User: The target is the bacterial molybdopterin synthase sulfur carrier subunit.

Target sequence: MTVCVLIFAHLKSVLGADALTLSQPEGATVRDLLHQLQEVYPALTPWLESTRVAVNREYATLDTLLHHGDEVALIPPVSGG

Starting minibinder sequence: SWRAFIRAVRDEAGRVPGAEQMYETFHDLLRMYERLEADGNASEEDKERIRGYFRVALKIYEELLAQ

Predicted complex (target, then binder):
């Protein structure tokens, strides 16, 4: 399945983009998505604890299930470190 | 207005942890909204998408202020 990731604020500089399209296994969660991003972009690691996530314009948790075509927004209210 | 609110968030930068990032987030959302309006073909659903993210960002900002 494929999701679109919207990237805000300083995370745009960390990731080098304002949006990404990512493939995930069926049944993947927000937690799984963030883990994949961290593996591809290790510079994201210090931001992850403070990063908040929305799925399809609604505030989400790490356990929120993702579906094909979901839009996932990453919002970094405080730096990791 | 959004611009006035965003300016207020900027003025709080340095006093509230995360206010700088939230200012930039709100400003990103404003730019996205302005691009939709300038496009002339944007639907109300497209605009409501951006408003939805603005509401989430507001909730996050309110949580930061409560700390």
């Amino acid at each position: 399945m494929t999701v679109c990731v919207l990237i805000f604020a300083h995370l745009k500089s960390v990731l080098g983009a304002d949006a990404l399209t990512l493939s995930q296994p069926e049944g993947a969660t927000v937690r799984d998505l963030l883990h994949q991003l961290q593996e591809v972009y290790p510079a994201l690691t210090p931001w992850l604890e403070s990063t908040r996530v929305a799925v399809n314009r609604e505030y989400a948790t790490l356990d929120t299930l993702l579906h094909h075509g979901d839009e996932v927004a990453l919002i970094p209210p405080v730096s990791g470190g | 207005s959004w611009r006035a609110f965003i300016r207020a968030v900027r003025d709080e930068a340095g006093r509230v942890p995360g206010a700088e990032q939230m200012y930039e987030t709100f400003h990103d959302l404003l730019r996205m909204y302005e691009r939709l309006e300038a496009d002339g073909n944007a639907s109300e659903e497209d605009k409501e998408r951006i408003r939805g993210y603005f509401r989430v960002a507001l909730k996050i900002y309110e949580e930061l202020l409560a700390q």

Expert: All structures and binding effects here are computational predictions, not experimental measurements.

User: Binder Lys59 rests against target Tyr59. If we make Lys59Arg, do we lose predicted affinity?

Expert: No, predicted affinity is about the same. Arginine also rests against target Tyr59, suggesting that either long, positive side chain serves. The starting design remains the best design so far.

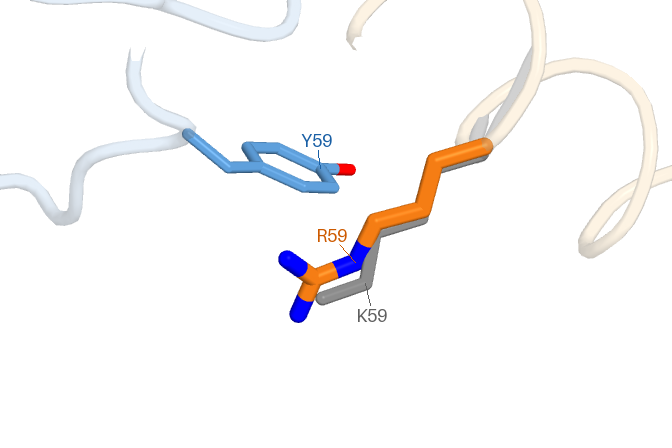
Lys59Arg beside target Tyr59, with the old side chain gray, the new one orange and target residues blue. Only one of the repeated predictions is pictured each time, with dashes for its possible hydrogen bonds; some don't hold up in repeat predictions, and the text doesn't count them.

User: Binder Tyr53 contacts target Leu6, Ala54, Arg57 and Ala73, and hydrogen-bonds to target Glu71. Is modelled binding impaired by Tyr53Lys?

Expert: Yes, it is predicted to be severely impaired. No reliable bound arrangement emerges. Lysine could in principle pair with target Glu71, but probably cannot replace the ring's broad packing surface.

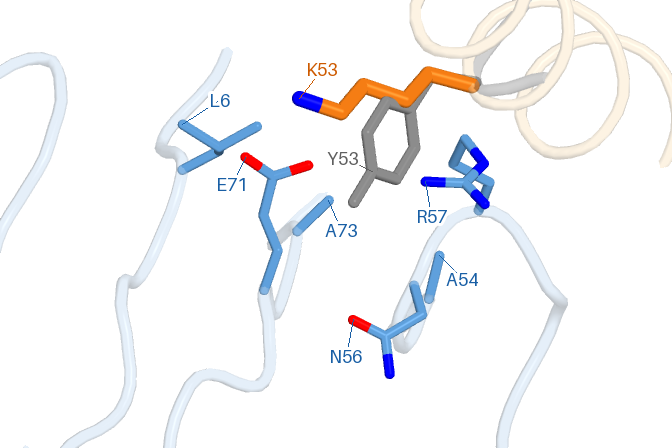
Tyr53Lys overlaid on the earlier pose, with target Leu6, Ala54, Arg57, Glu71 and Ala73.

User: Binder Leu64 lies against target Pro77. Is the Leu64Asn mutant predicted to bind worse?

Expert: Yes, the prediction is worse. Asparagine touches target Val78 instead, while binder Gln21 loses target Pro77 and binder Thr25 loses target Ile75. A polar amide seems poorly suited to this nonpolar stretch.

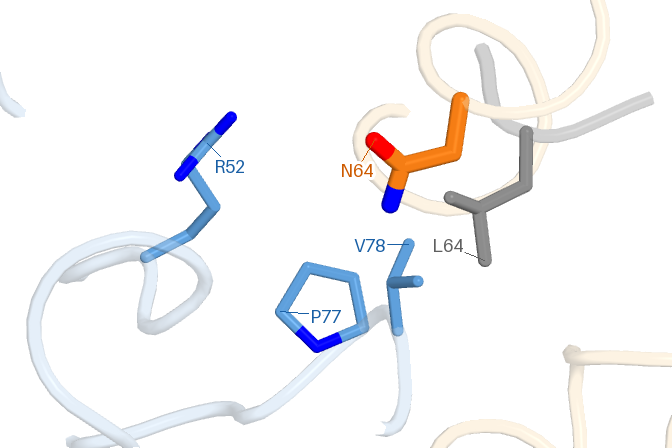
Leu64Asn with target Arg52, Pro77 and Val78.

User: Binder Gly52 only grazes target Arg57. Is Gly52Glu expected to increase affinity?

Expert: Yes, an increase is expected. Glutamate lies along target Arg57 and forms a salt bridge with it. That apparently outweighs binder Arg49 now sitting near the same positive charge, and binder Val56 losing target Ala54. Replacing glycine may also steady the third helix. This mutation is carried forward.

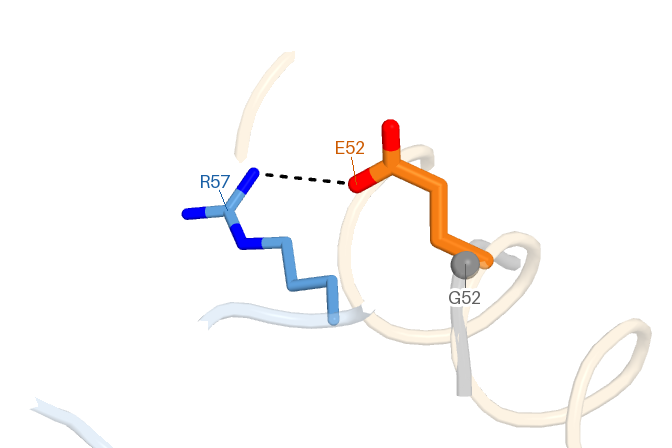
Gly52Glu with target Arg57.

User: Binder Val9, in the first helix, has no steady target contact. Is Val9Ala deleterious to predicted binding?

Expert: No, it is predicted to be advantageous. Alanine has no steady contact either, but binder Gln21 and Met22 gain backbone-to-backbone hydrogen bonds with target Val78. Both leave target Pro77, and Met22 trades target Ile75 for Val78. The smaller side chain may let the helices settle differently. The best design so far now carries Gly52Glu and Val9Ala.

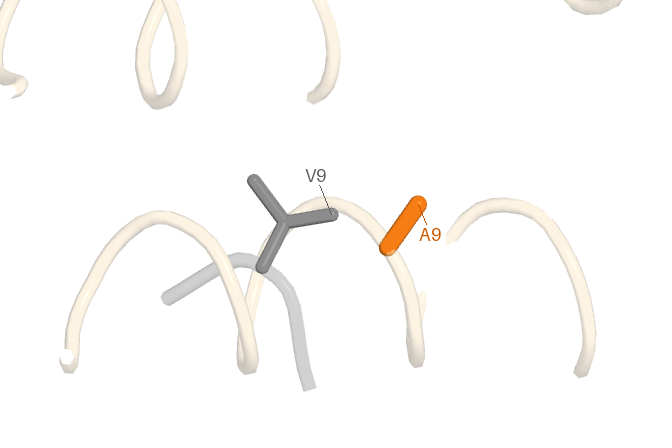
Val9Ala, with the old binder overlaid on the new pose.

User: Binder Glu20 just brushes target Val78. Does the Glu20Phe mutant outperform the best design so far?

Expert: No, its predicted binding is far poorer. Phenylalanine finds no lasting target contact, and binder Glu63 loses its hydrogen bond to target Tyr59. The local contacts do not explain so large a drop.

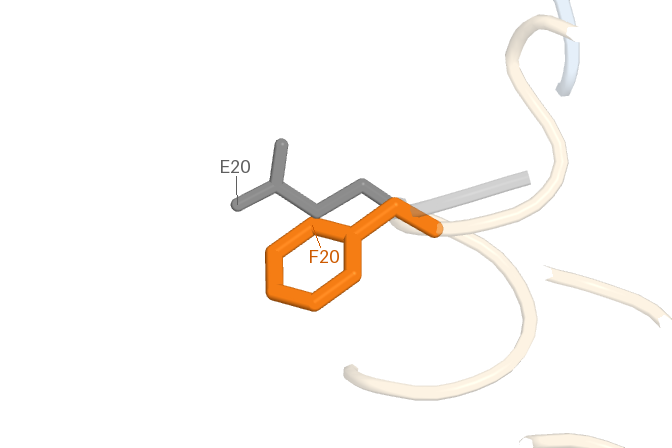
Glu20Phe on the binder.

User: Binder Asp28 touches target Phe8, hydrogen-bonds to the backbone of target Ala9 and forms a salt bridge with target Lys12. If we make Asp28His, do we lose affinity?

Expert: Yes, predicted affinity falls sharply. Histidine keeps the Phe8 contact but neither polar interaction. Binder Thr25 also loses target Phe8, and target Tyr59 loses its contact with binder Lys59 and its hydrogen bond with binder Glu63. The small, negative carboxylate probably helps position the whole binder.

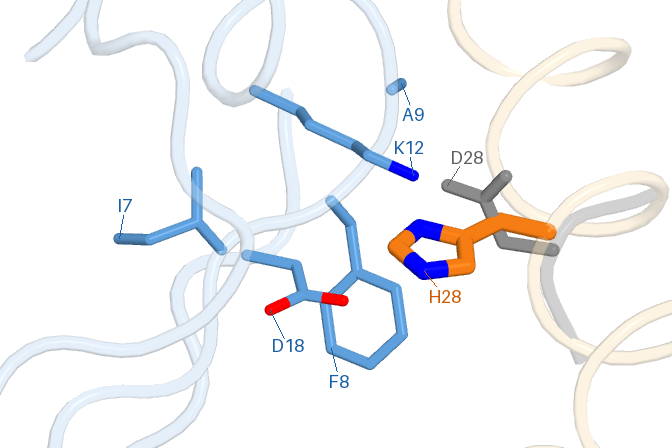
Asp28His with target Phe8, Ala9 and Lys12.

User: Binder Phe54 makes no consistent target contact. Is binding impaired by Phe54Tyr?

Expert: Yes, modelled binding is greatly impaired. Tyrosine also stays off the target, and binder Val56 regains target Ala54, which does not explain the loss. The added hydroxyl might disturb the binder's own packing.

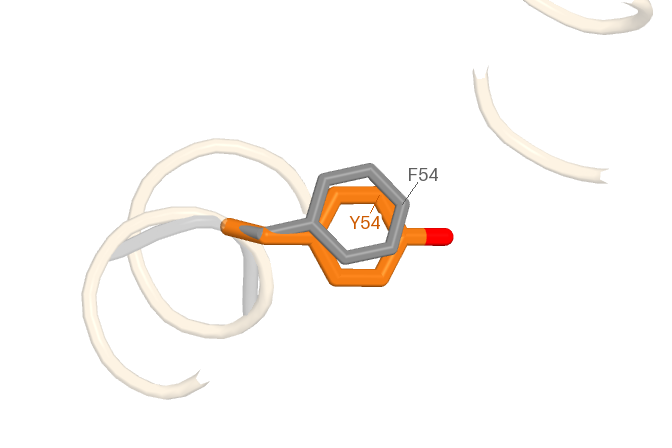
Phe54Tyr on the binder.

User: Binder Ala19, in a loop, scarcely reaches target Val78. Is the Ala19Met mutant going to bind worse?

Expert: Yes, it is predicted to bind worse. Methionine does settle against target Val78, and binder Val56 regains target Ala54. Added contact is apparently not enough, perhaps because the loop accommodates a long side chain poorly.

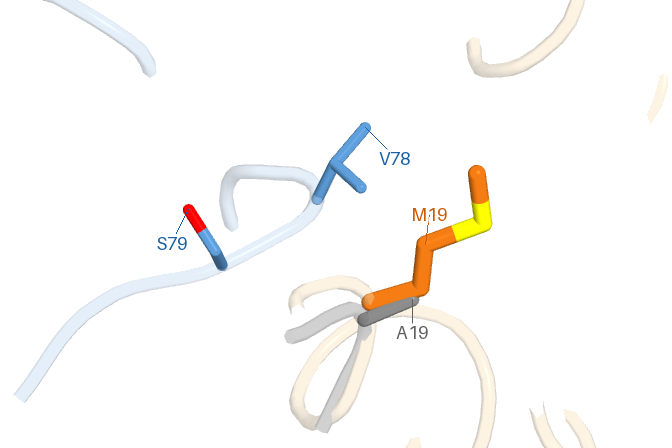
Ala19Met with target Val78 and Ser79.

User: Binder Tyr53 currently touches target Leu6, Arg57 and Ala73 and hydrogen-bonds to target Glu71. Is Tyr53Glu expected to increase affinity?

Expert: No, a large decrease is expected. The binder cannot be placed with confidence. Glutamate removes the ring and would bring a negative charge near target Glu71, and both changes probably hurt.

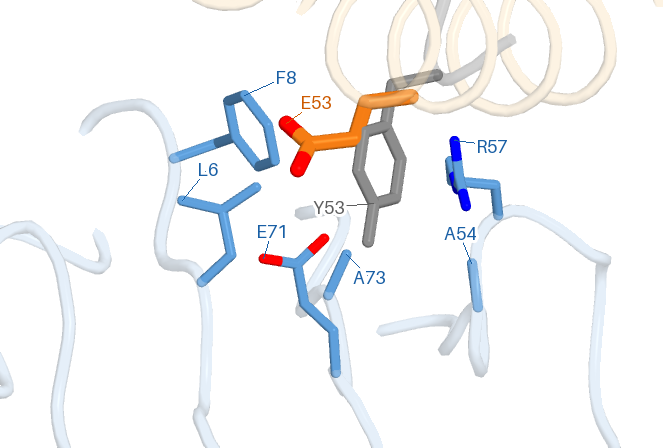
Tyr53Glu overlaid on the earlier pose, with target Leu6, Arg57, Glu71 and Ala73.

User: Binder Arg49 lies against target Arg57 and forms a salt bridge with target Glu71. Is Arg49Val deleterious to binding?

Expert: Yes, it is computed to be deleterious. Valine still touches target Arg57 but cannot pair with Glu71, so the missing salt bridge is the likely cost.

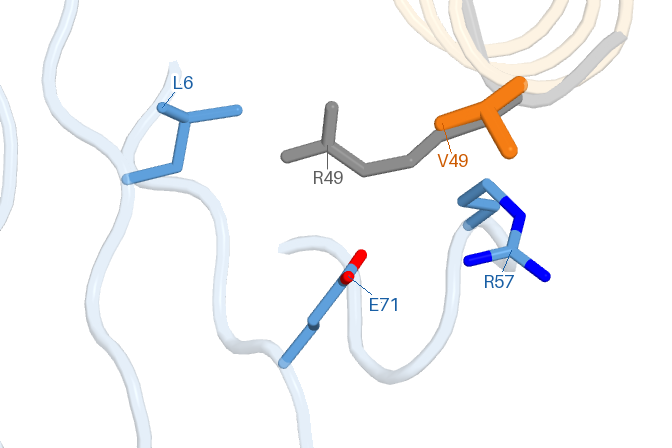
Arg49Val with target Leu6, Arg57 and Glu71.

User: Binder Tyr61 now contacts target Ile75 and Val78 and hydrogen-bonds to the backbone of target Pro76. Does the Tyr61Trp mutant outperform the best design so far?

Expert: No, it is predicted to underperform by a wide margin. Tryptophan holds no steady target contact. Binder Gln21 and Met22 lose their backbone bonds to target Val78 and return to target Pro77, with Met22 also regaining target Ile75. The larger ring may fit poorly here.

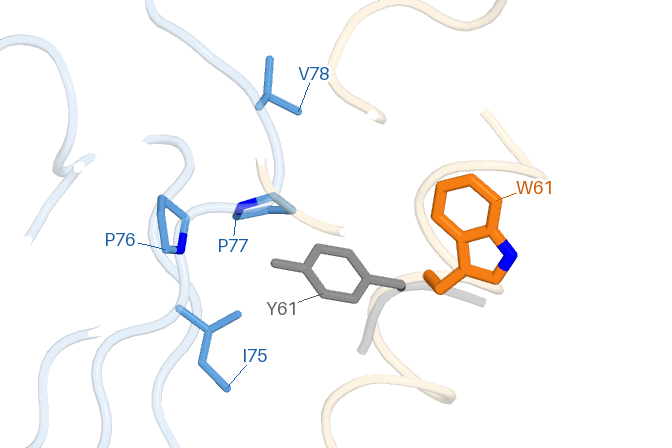
Tyr61Trp with target Ile75, Pro76, Pro77 and Val78.

User: Binder Glu63 rests on target Tyr59 and hydrogen-bonds to it. If we make Glu63Val, do we lose affinity?

Expert: Yes, computed affinity drops steeply. Valine makes no stable target contact. Its side chain cannot form the hydrogen bond and is probably too short to reach the ring.

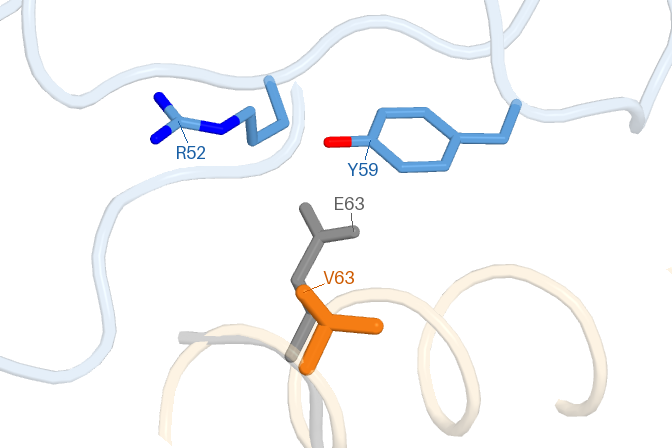
Glu63Val with target Arg52 and Tyr59.

User: Binder Tyr61 touches target Ile75 and Val78 and bonds to the backbone of target Pro76. Is binding impaired by Tyr61Phe?

Expert: Not at all; predicted binding is enhanced. Phenylalanine has no steady target contact. Binder Gln21 and Met22 exchange their backbone bonds to target Val78 for contact with target Pro77, and Gln21 replaces Met22 against Val78. Tryptophan causes a similar shift with the opposite outcome, so these contacts do not explain the gain. A smaller, wholly nonpolar ring may fit better within the binder. Tyr61Phe joins Gly52Glu and Val9Ala in the best design so far.

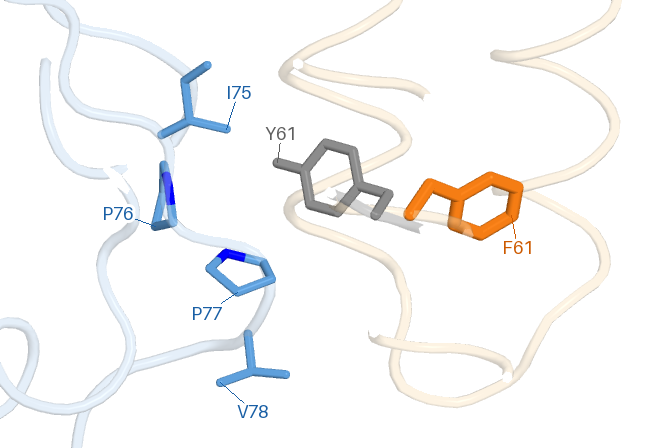
Tyr61Phe with target Ile75, Pro76, Pro77 and Val78.

User: Binder Tyr53 sits among target Leu6, Ala54, Arg57 and Ala73, hydrogen-bonded to target Glu71. Is the Tyr53Asn mutant going to bind worse?

Expert: Yes, far worse in the prediction. Asparagine still bonds to target Glu71 but packs only against Arg57. Binder Gln21 shifts toward target His10, Val78 and Ser79, and the second helix loses contacts with target Ile75 and Pro77. The hydrogen bond alone appears insufficient without the ring.

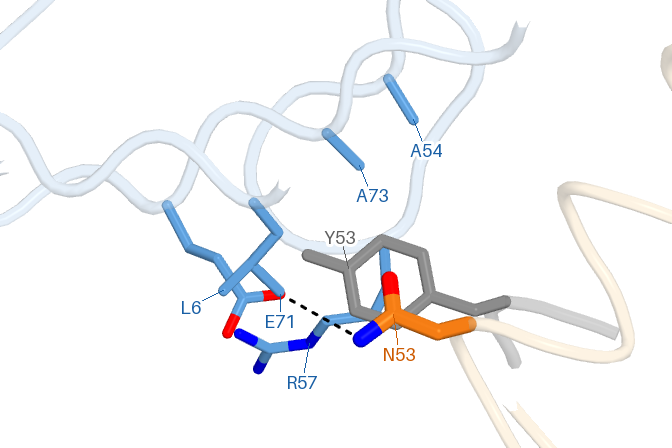
Tyr53Asn with target Leu6, Ala54, Arg57, Glu71 and Ala73.

User: Binder Leu29 presses against target Phe8. Is Leu29Ile expected to increase affinity?

Expert: No, a large decrease is expected. Isoleucine hardly reaches target Phe8, although binder Met32 now touches it. Binder Glu45 loses a salt bridge with target Arg57, while binder Tyr53 and Val56 lose target Ala54 and Tyr59, respectively. Branching nearer the backbone probably gives an unsuitable shape despite similar hydrophobicity.

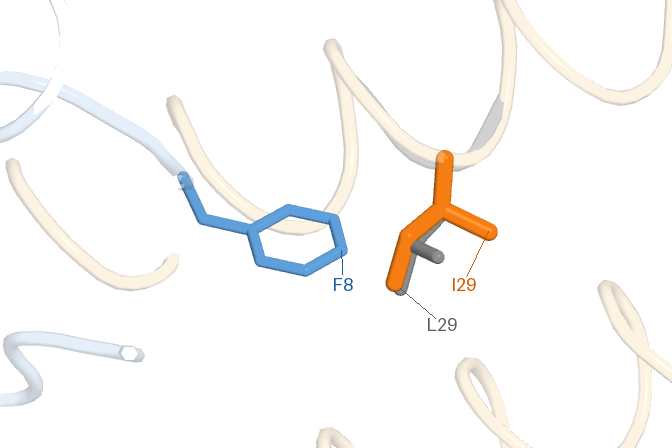
Leu29Ile with target Phe8.

User: Binder Asp28 engages the target's Phe8, Lys12 and Ala9 backbone. Is Asp28Val deleterious to binding?

Expert: Yes, it is predicted to be highly deleterious. No dependable complex emerges, probably because valine can supply neither the side-chain hydrogen bond nor the salt bridge.

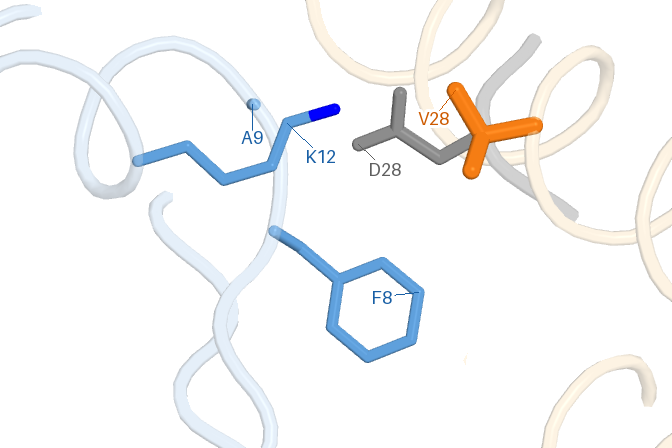
Asp28Val overlaid on the earlier pose, with target Phe8, Ala9 and Lys12.

User: Asp28Leu replaces that same partner of target Phe8, Ala9 and Lys12. Does this mutant outperform the best design so far?

Expert: No, its modelled binding is much poorer. Its position on the target is also uncertain. Leucine roughly resembles aspartate in shape, which suggests that charge and hydrogen bonding are what this site needs.

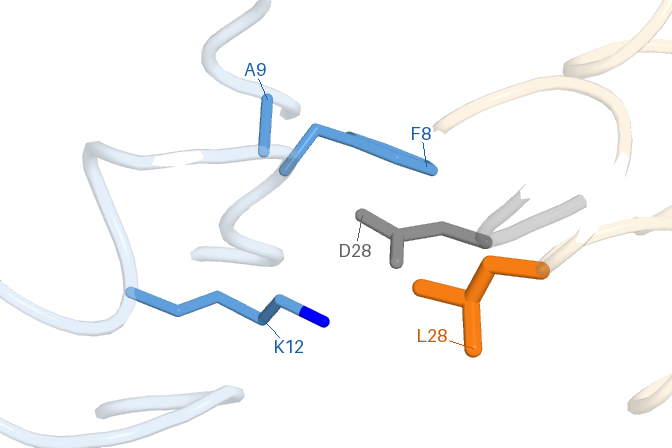
Asp28Leu overlaid on the earlier pose, with target Phe8, Ala9 and Lys12.

User: Which design is best overall?

Expert: The one carrying Val9Ala, Gly52Glu and Tyr61Phe. It is predicted to bind far better than the start, with a confidently modelled interface.

Final sequence: SWRAFIRAARDEAGRVPGAEQMYETFHDLLRMYERLEADGNASEEDKERIREYFRVALKIFEELLAQ

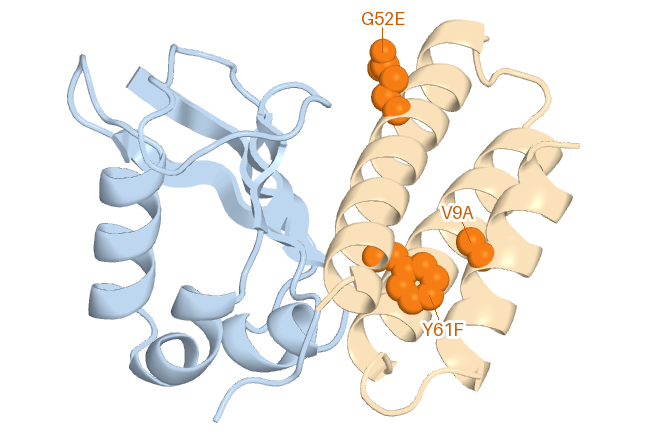
The final complex, with the target pale blue, the binder pale orange and the Val9Ala, Gly52Glu and Tyr61Phe side chains as orange spheres.

User: What does this target want from a binder?

Expert: The predictions favor an interface carried by the binder's second and third helices. On the second, they favor aspartate at 28 for target Lys12 and the Ala9 backbone, and leucine at 29 against target Phe8. On the third, they favor tyrosine at 53, which covers target Leu6, Ala54 and Ala73 while bonding to Glu71.

Around these, they favor complementary charges, with binder Arg49 facing target Glu71 and binder Glu52 facing target Arg57. Target Tyr59 is best served by a hydrogen-bonding glutamate at binder position 63, with lysine or arginine at 59. The target's Pro77 and Val78 stretch suits nonpolar leucine at binder position 64. Away from direct contact, the binder does best with Ala9 and Phe61.

The predictions disfavor removing the binder's ring at 53 or its carboxylate at 28, and placing side chains that branch near the backbone at 29, 49 or 63. They also disfavor added bulk at 19, 20, 54 or 61, even though those positions make little or no contact with the target in the final design.